Minibinder designs against Ap4A hydrolase

The target was diadenosine tetraphosphate (Ap4A) hydrolase from Betaproteobacteria.

Target sequence: MNLNDCPLCLTDGGHCLYRGEHLRVIAPQEEEFPGLIRVIWHQHIAEMTDLLPAQRSQIMMTVCIVEDIVRKVMQPDKINLAALGNFVPHLHWHIIPRWHNDPYFPHPIWGVKQREVTLVQQEWRKDQEKQLMAILEQHFLAHPV

Starting binder sequence: MIIFQARINQYGNLFAVASFLDSGDVHTELFFNGKLVYEERRRLTPAERALNDAERARLARSLAHRVYRRYIQ

Predicted starting complex, target first:
């Protein structure tokens, strides 16, 4: 492990919506996956069980808060939660809204692309992502974790 | 060898380079602090081989997001 080699130590990992004492909530604004949000632990810690029990609860509570808001704003068919980190072993959770017609469904977003989405669907979801980001910022300003 | 190449900046010290080859392959490399950290190579579809340079630039941005996404998993 080395701070100079980890992009999540050296950068926020995208547009920062909330910066708490131990973790941050990030919108990477990925073109194909509007509404994807990451919750990233500040320190370079690889595994959930490297955290103290209270810290595990803190990050998972944050993930669930983000999921609730993403569901409301993005209206997905399903949410995927994942923390893999095989290339970047710095604890981060993905909260990923999924639609039956998204480019990869039913495969994970790291899998085989299945289809293209229409311009109208993509534009609507990108517009909703802007609202999601504002709502997430507002939520955590009022209710820090 | 390379018939079109694009550099796509990502976040801070991350950038990708997409190289379209005369073989019909595209090679997408992701760099962090100047070091290659992830890469993919695939065969372009017949439709993708027919793209003009403006369309290749759009595809390059999509390929850059894909390699970043797979790296940050």
């Amino acid at each position: 492990m080395n701070l100079n080699d980890c992009p999540l130590c050296l950068t926020d990992g995208g547009h920062c919506l909330y910066r708490g004492e131990h973790l941050r909530v990030i919108a990477p604004q990925e073109e194909e996956f509007p509404g994807l949000i990451r919750v990233i632990w500040h320190q370079h810690i690889a595994e959930m069980t490297d955290l103290l029990p209270a810290q595990r609860s803190q990050i998972m509570m944050t993930v669930c808060i983000v999921e609730d808001i993403v569901r409301k704003v993005m209206q997905p068919d399903k949410i995927n939660l994942a923390a893999l980190g095989n290339f970047v072993p710095h604890l981060h959770w993905h909260i990923i809204p999924r639609w039956h017609n998204d480019p990869y469904f039913p495969h994970p977003i790291w899998g085989v692309k299945q289809r293209e989405v229409t311009l109208v669907q993509q534009e609507w979801r990108k517009d909703q992502e802007k609202q999601l980001m504002a709502i997430l910022e507002q939520h955590f300003l009022a209710h820090p974790v | 060898m390379i018939i079109f190449q694009a550099r796509i900046n990502q976040y801070g010290n991350l950038f990708a380079v997409a190289s379209f080859l005369d073989s019909g392959d595209v090679h997408t490399e992701l760099f962090f602090n100047g070091k290659l950290v992830y890469e993919e190579r695939r065969r372009l579809t017949p439709a993708e081989r027919a793209l003009n340079d403006a369309e290749r630039a759009r595809l390059a941005r999509s390929l850059a997001h894909r390699v970043y996404r797979r790296y940050i998993q």

All structures and binding effects here were computed, and would need experiments to confirm them.

The starting binder served as the first template, the best design so far on which replacements were made. Design 1 changed Ile72 to Gln in helix 2. The isoleucine lay against target Leu8 and Arg38, its backbone hydrogen-bonded to target His92. Modelled with the target, the variant was seemingly a far weaker binder. It could not be placed reliably, perhaps because a polar amide suited this partly nonpolar site poorly.

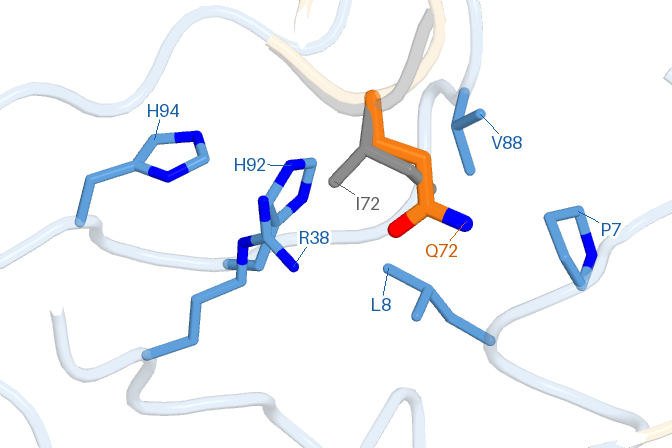
Ile72 to Gln, with the old side chain gray, the new one orange, and target residues including Leu8, Arg38 and His92 blue. These views use one predicted model apiece and draw its polar contacts as dashes; only those that persist from model to model count as bonds in the text.

Design 2 combined Leu14 to Tyr, Phe32 to Asn, Ile72 to Met and Gln73 to Glu. Leu14 in strand 2 grazed target Pro7, Phe32 in strand 3 covered target Asp5, Cys6, Pro7 and Leu10, and the terminal Gln73 paired its backbone with target Leu84 and Gly85. The variant was predicted to associate less readily than the template. Tyr14 and Met72 both met target Pro7, but Asn32 offered only a hydrogen bond to the target Asp5 backbone, and Glu73 lost the Leu84 pairing. Losing the ring or the pairing could have contributed.

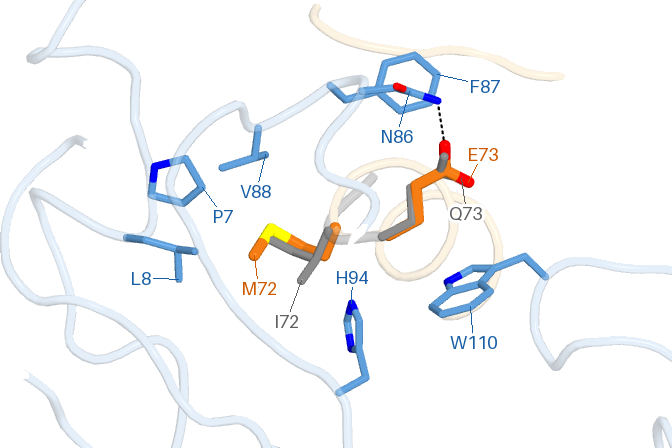
Gln73 to Glu and Ile72 to Met, with target Pro7, Leu8, Asn86, Phe87 and Trp110.

Design 3 changed Ile72 to Val, shortening the side chain beside target Leu8 and Arg38. Predicted affinity went down. Valine reached neither residue, and its backbone bonded to target His94 instead of His92. Nonpolar character alone was apparently insufficient without the length to reach the surface.

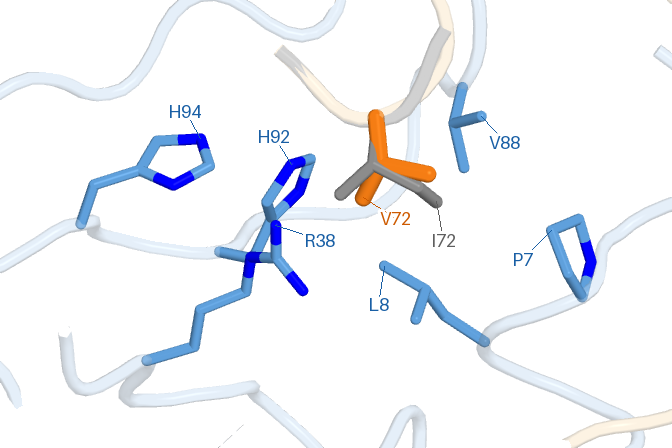
Ile72 to Val, with target Leu8, Arg38, His92 and His94.

Design 4 changed Arg69 to Glu in helix 2. The arginine formed salt bridges with target Glu30 and Glu32, rested on target Phe33 and Ile109, and hydrogen-bonded to target Tyr104 and the Ile109 and Trp110 backbones. In the model, the variant seemed about as strong a binder as the template, which was retained. Glu69 sat near the like charge of target Glu30, but kept the Phe33 contact and bridged to target Arg38. That bridge and new contacts from binder His65 and Arg66 may have offset the losses.

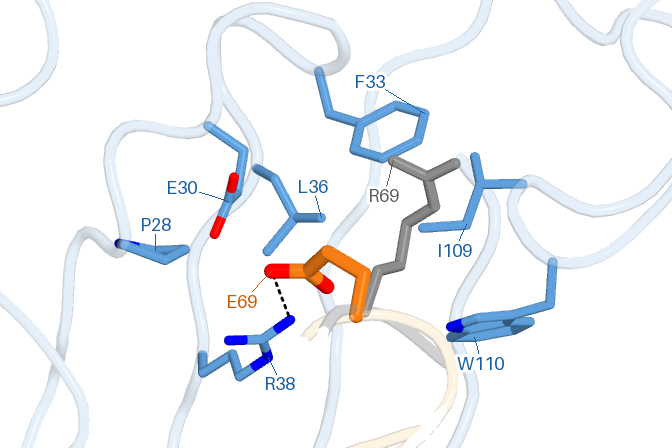
Arg69 to Glu, with target Glu30, Phe33, Arg38 and Trp110.

Design 5 combined Tyr11 to Phe, Phe32 to Tyr, Asn33 to Ala and Tyr38 to Pro. Tyr11 in strand 1 touched target Gly14 and Pro28, Phe32 and the loop residue Asn33 lay by target Leu10, and Tyr38 in strand 4 met target Phe87. Association was predicted to be far less favorable, and no dependable binding arrangement emerged. Proline lacks a backbone amide hydrogen and may have disrupted the strand, although it was not tested alone.

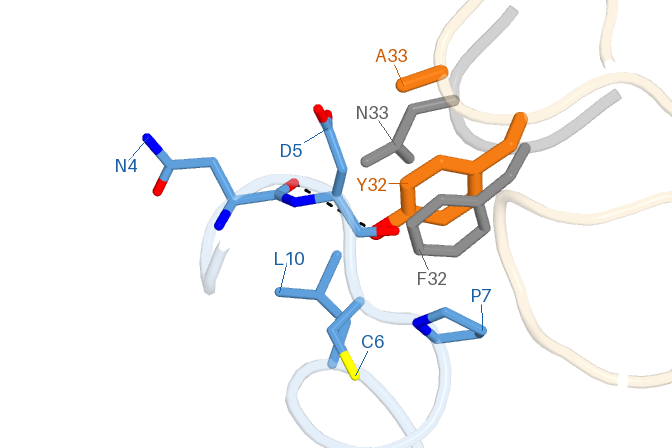
Phe32 to Tyr and Asn33 to Ala, with target Asn4, Asp5, Pro7 and Leu10.

Design 6 combined Tyr11 to Ser, Tyr68 to Arg, Arg69 to Asp and Arg70 to Asp. Tyr11 and Arg69 had the contacts described above. In helix 2, Tyr68 skimmed target Gly13, Glu30 and Arg38, while Arg70 bonded to the backbones of target Trp110 and Gly111. Predicted affinity fell. The binder's placement was uncertain, so repulsion between the aspartates and the target's acidic loop, Glu30 to Glu32, remained only a possible cause.

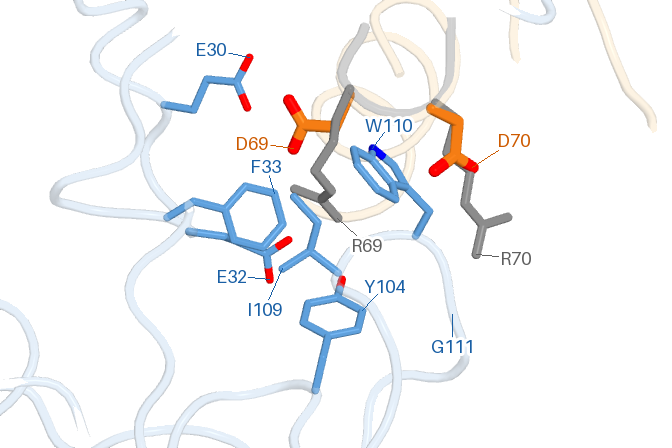
Arg69 to Asp and Arg70 to Asp, with target Glu30, Glu32, Trp110 and Gly111.

Design 7 changed His65 to Phe in helix 2, where the histidine made only glancing contact with target Glu30 and Glu31. The modelled variant was seemingly a stronger binder and became the template. Phe65 settled against target Glu31, its larger, nonpolar ring probably covering the glutamate's methylene groups more effectively.

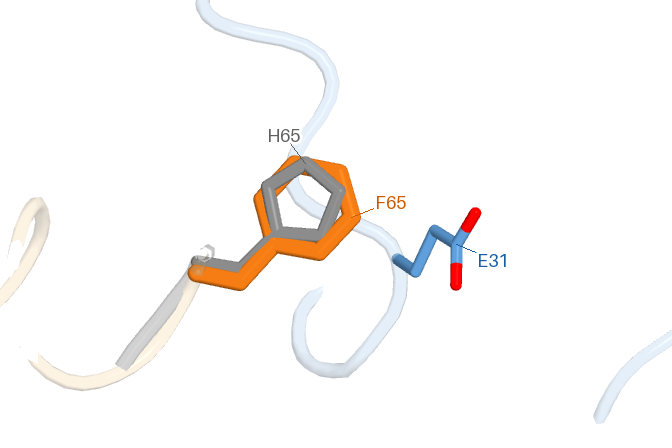
His65 to Phe, with target Glu31.

Design 8 changed Tyr71 to Ile in helix 2. The tyrosine lay among target Pro7, Phe87 and Val88. The variant was predicted to associate far less readily than the template. No reliable complex was obtained, but a shorter, branched side chain plausibly could not span this nonpolar patch as the ring had.

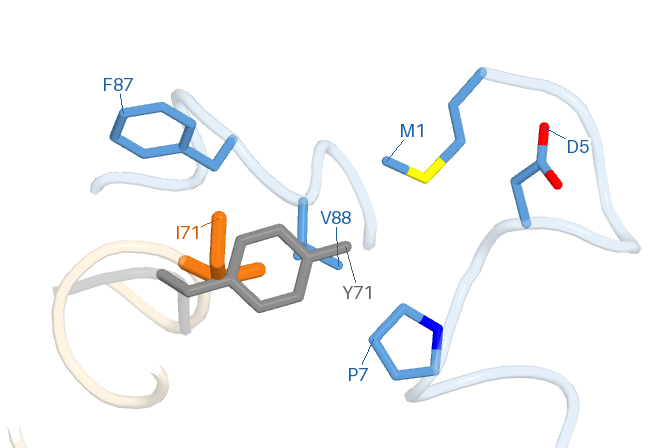
Tyr71 to Ile, with target Pro7, Phe87 and Val88.

Design 9 changed Ser62 to Asp, at a helix 2 position with no persistent target contact. Predicted affinity stayed about the same, and the replacement was not kept. The aspartate also found no partner, which probably explained its lack of effect.

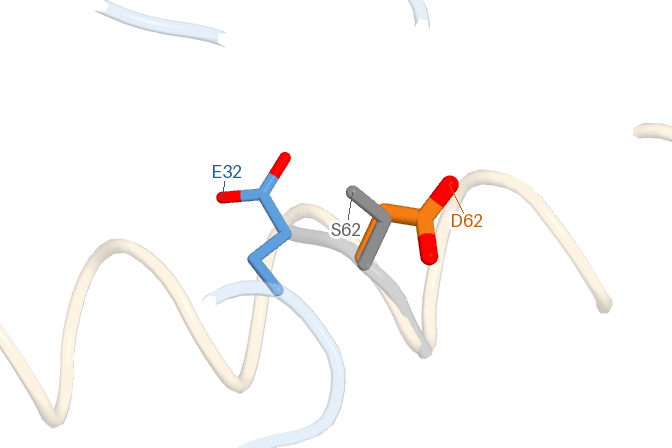
Ser62 to Asp, with target Glu32.

Design 10 changed Tyr11 to Phe, removing the hydroxyl from a ring that now rested on target Gly13 and Gly14. Modelled in the complex, the variant seemed much the same as a binder, and the template stood. Phe11 held no lasting contact and binder Tyr71 left target Pro7, while binder Phe65 gained target Glu30. The hydroxyl appeared dispensable.

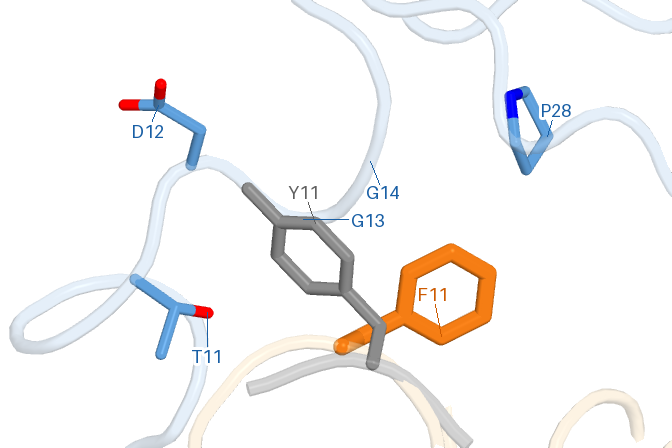
Tyr11 to Phe, with target Gly13, Gly14 and Pro28.

Design 11 changed Arg69 to Lys, at the residue bridging target Glu30 and Glu32. The variant was expected to associate less readily. Lysine kept the hydrogen bonds to target Tyr104, Ile109 and Trp110 but formed neither salt bridge, and binder Arg61 lost its bridge to target Glu31. Since glutamate had been tolerated here in the earlier template, charge alone was no explanation. Finding a salt-bridge partner, as arginine and glutamate both did, may have mattered more.

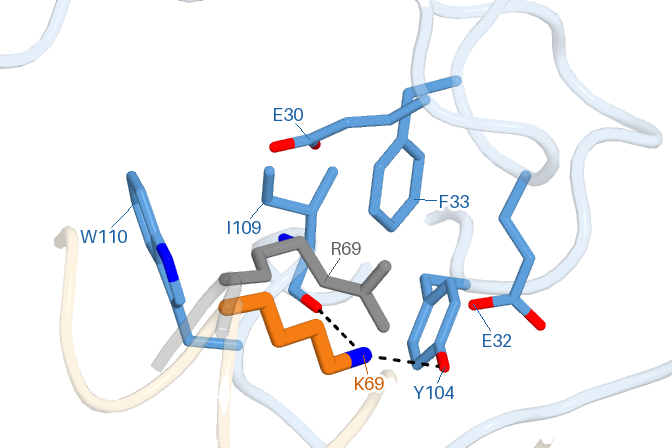
Arg69 to Lys, with target Glu30, Glu32, Tyr104 and Ile109.

Design 12 combined Tyr38 to Leu, Arg69 to Lys, Arg70 to Tyr and Gln73 to Tyr. Tyr38 and Gln73 shared target Phe87, Arg69 engaged the acidic loop, and Arg70 held target Trp110 and Gly111. Predicted affinity dropped sharply. Leu38 kept its contact and Lys69 bridged to target Glu32, though not Glu30. Tyr70 traded its hydrogen bonds for contact with Phe87, while Tyr73 shifted its packing toward target His94 and Ile109. The cost could not be assigned to any one replacement.

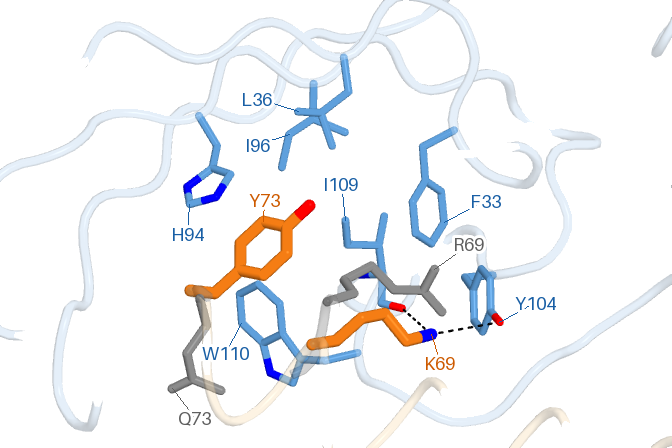
Gln73 to Tyr and Arg69 to Lys, with target Phe33, His94, Ile109 and Trp110.

Design 13 changed Tyr38 to Phe, where the ring leaned on target Phe87. The modelled variant appeared no different as a binder and was not adopted. Phe38 preserved that contact, suggesting that the hydroxyl added little. Binder Arg70 lost its hold on target Trp110 and Gly111 without evident cost.

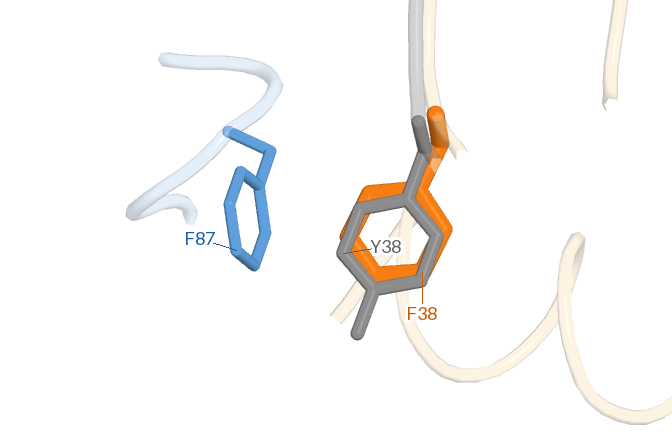
Tyr38 to Phe, with target Phe87.

Design 14 changed Ile72 to Phe. In this template the isoleucine touched target Arg38 and Val88, with a backbone bond to target His92. The variant was predicted to associate more readily and became the template, carrying Phe65 with it. Phe72 reached target Pro7, Leu8 and Val88, and its backbone bonded to target His92 and His94. The ring probably filled the site more completely, consistent with the poorer predictions for small valine and polar glutamine.

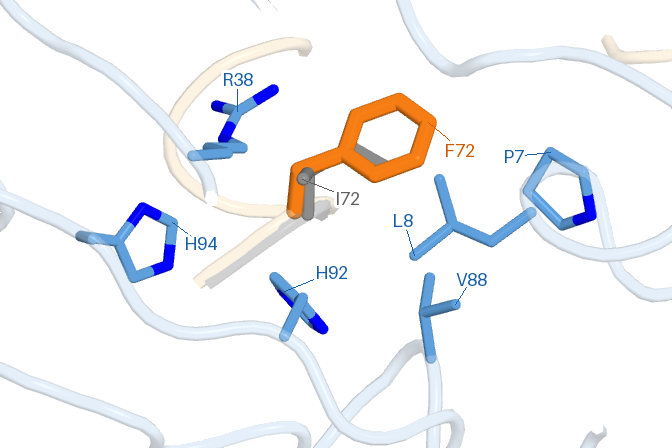
Ile72 to Phe, with target Pro7, Leu8, Val88, His92 and His94.

Design 15 combined Tyr11 to Leu, Arg61 to Lys, Phe65 to Ile and Arg70 to Pro. Tyr11 lay on target Gly13 and Gly14, Arg61 and Phe65 engaged target Glu31 from helix 2, and Arg70 bonded to target Trp110 and Gly111. Predicted affinity went down steeply. Leu11 retained only Gly13, Lys61 lost the salt bridge, and Ile65 and Pro70 scarcely reached the target. These losses, perhaps with distortion of the helix by proline, may have acted together.

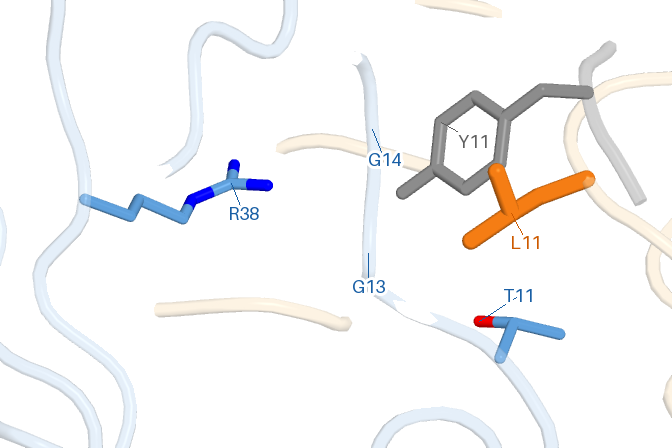
Tyr11 to Leu, with target Thr11, Gly13 and Gly14.

Design 16 changed Tyr11 to Phe on the current template, where the tyrosine covered target Gly13 and Gly14 and hydrogen-bonded to the Gly13 backbone. In the model, the variant seemed a comparable binder, and the template was unchanged. Phe11 kept only the Gly14 contact, so the hydrogen bond was apparently worth little.

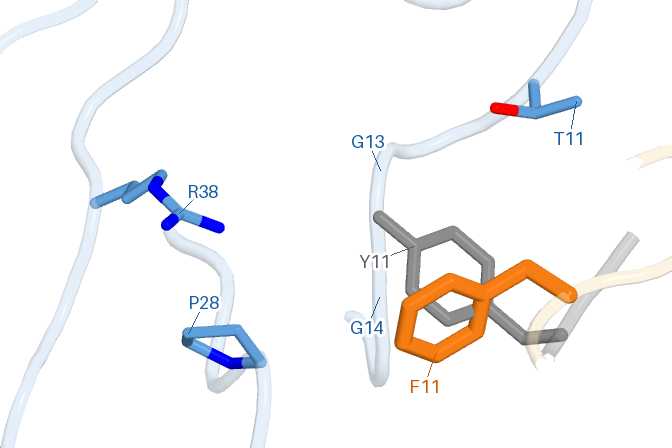
Tyr11 to Phe, with target Gly13, Gly14, Pro28 and Arg38.

Design 17 combined Tyr11 to Phe, Ser62 to Arg, Arg66 to Gln and Tyr68 to Arg. Tyr11 sat on the same target glycines. In helix 2, Arg66 brushed target Gly111, and Ser62 and Tyr68 had no consistent partners. The variant was predicted to associate more readily and became the template. Phe11 lay across target Thr11, Gly13 and Gly14. Arg62 bridged to target Glu116 despite the nearby positive charge of target Lys113, Gln66 hydrogen-bonded to target Glu32, and Arg68 bridged to target Glu30 while bonding to the target Pro28 backbone. Because Tyr11 to Phe alone had been neutral, the new polar contacts were the likelier source of the gain, though none was isolated.

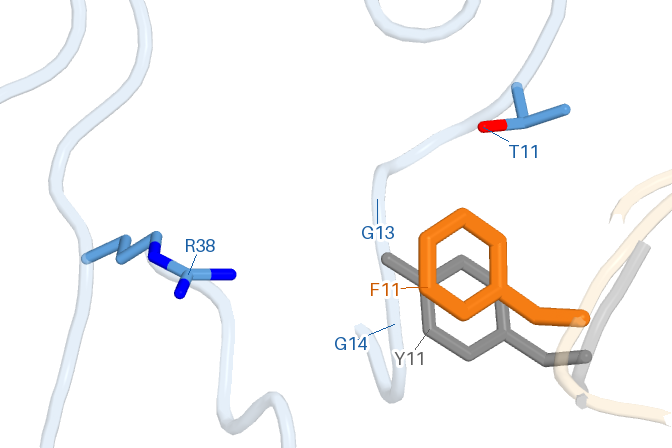
Tyr11 to Phe, with target Thr11, Gly13, Gly14 and Arg38.

Design 17 was the best overall, with a confidently modelled interface and far better predicted binding than the start. It carried Tyr11 to Phe, Ser62 to Arg, His65 to Phe, Arg66 to Gln, Tyr68 to Arg and Ile72 to Phe.

Final binder sequence: MIIFQARINQFGNLFAVASFLDSGDVHTELFFNGKLVYEERRRLTPAERALNDAERARLARRLAFQVRRRYFQ

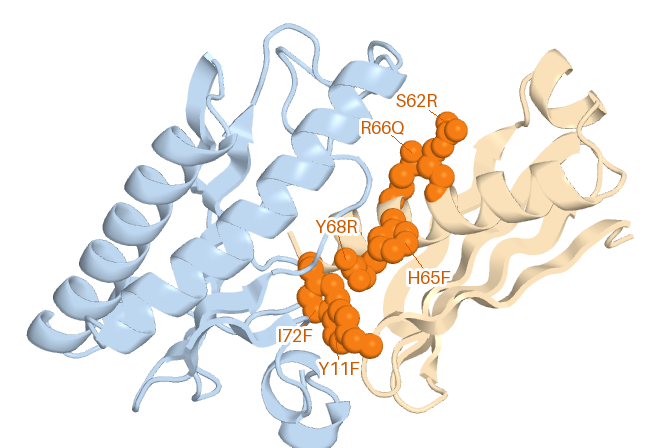
The final complex, with the target pale blue, the binder pale orange, and side chains that differ from the start as orange spheres.

The predictions favored a binder anchored by the end of helix 2, with aromatic rings at positions 71 and 72 covering the patch formed by target Pro7, Leu8, Phe87 and Val88. Beside them, binder Gln73 paired its backbone with target Leu84 and Gly85, while binder Phe32 covered target Pro7 and Leu10, although neither was replaced alone. Binder positions 11 and 38 accepted either Tyr or Phe.

Along the target's acidic loop, the predictions favored Phe at binder position 65 and, as a group, Gln66 and Arg68 together with Arg62 reaching target Glu116. Binder position 69 seemed to need a side chain that found a salt bridge, with Arg retained, Glu tolerated and Lys less favorable. The predictions argued against small or polar residues at position 72 and against exchanging the ring at 71 for isoleucine. Less certainly, since the evidence came from combined replacements, they also disfavored proline in strand 4 or helix 2 and paired aspartates at positions 69 and 70.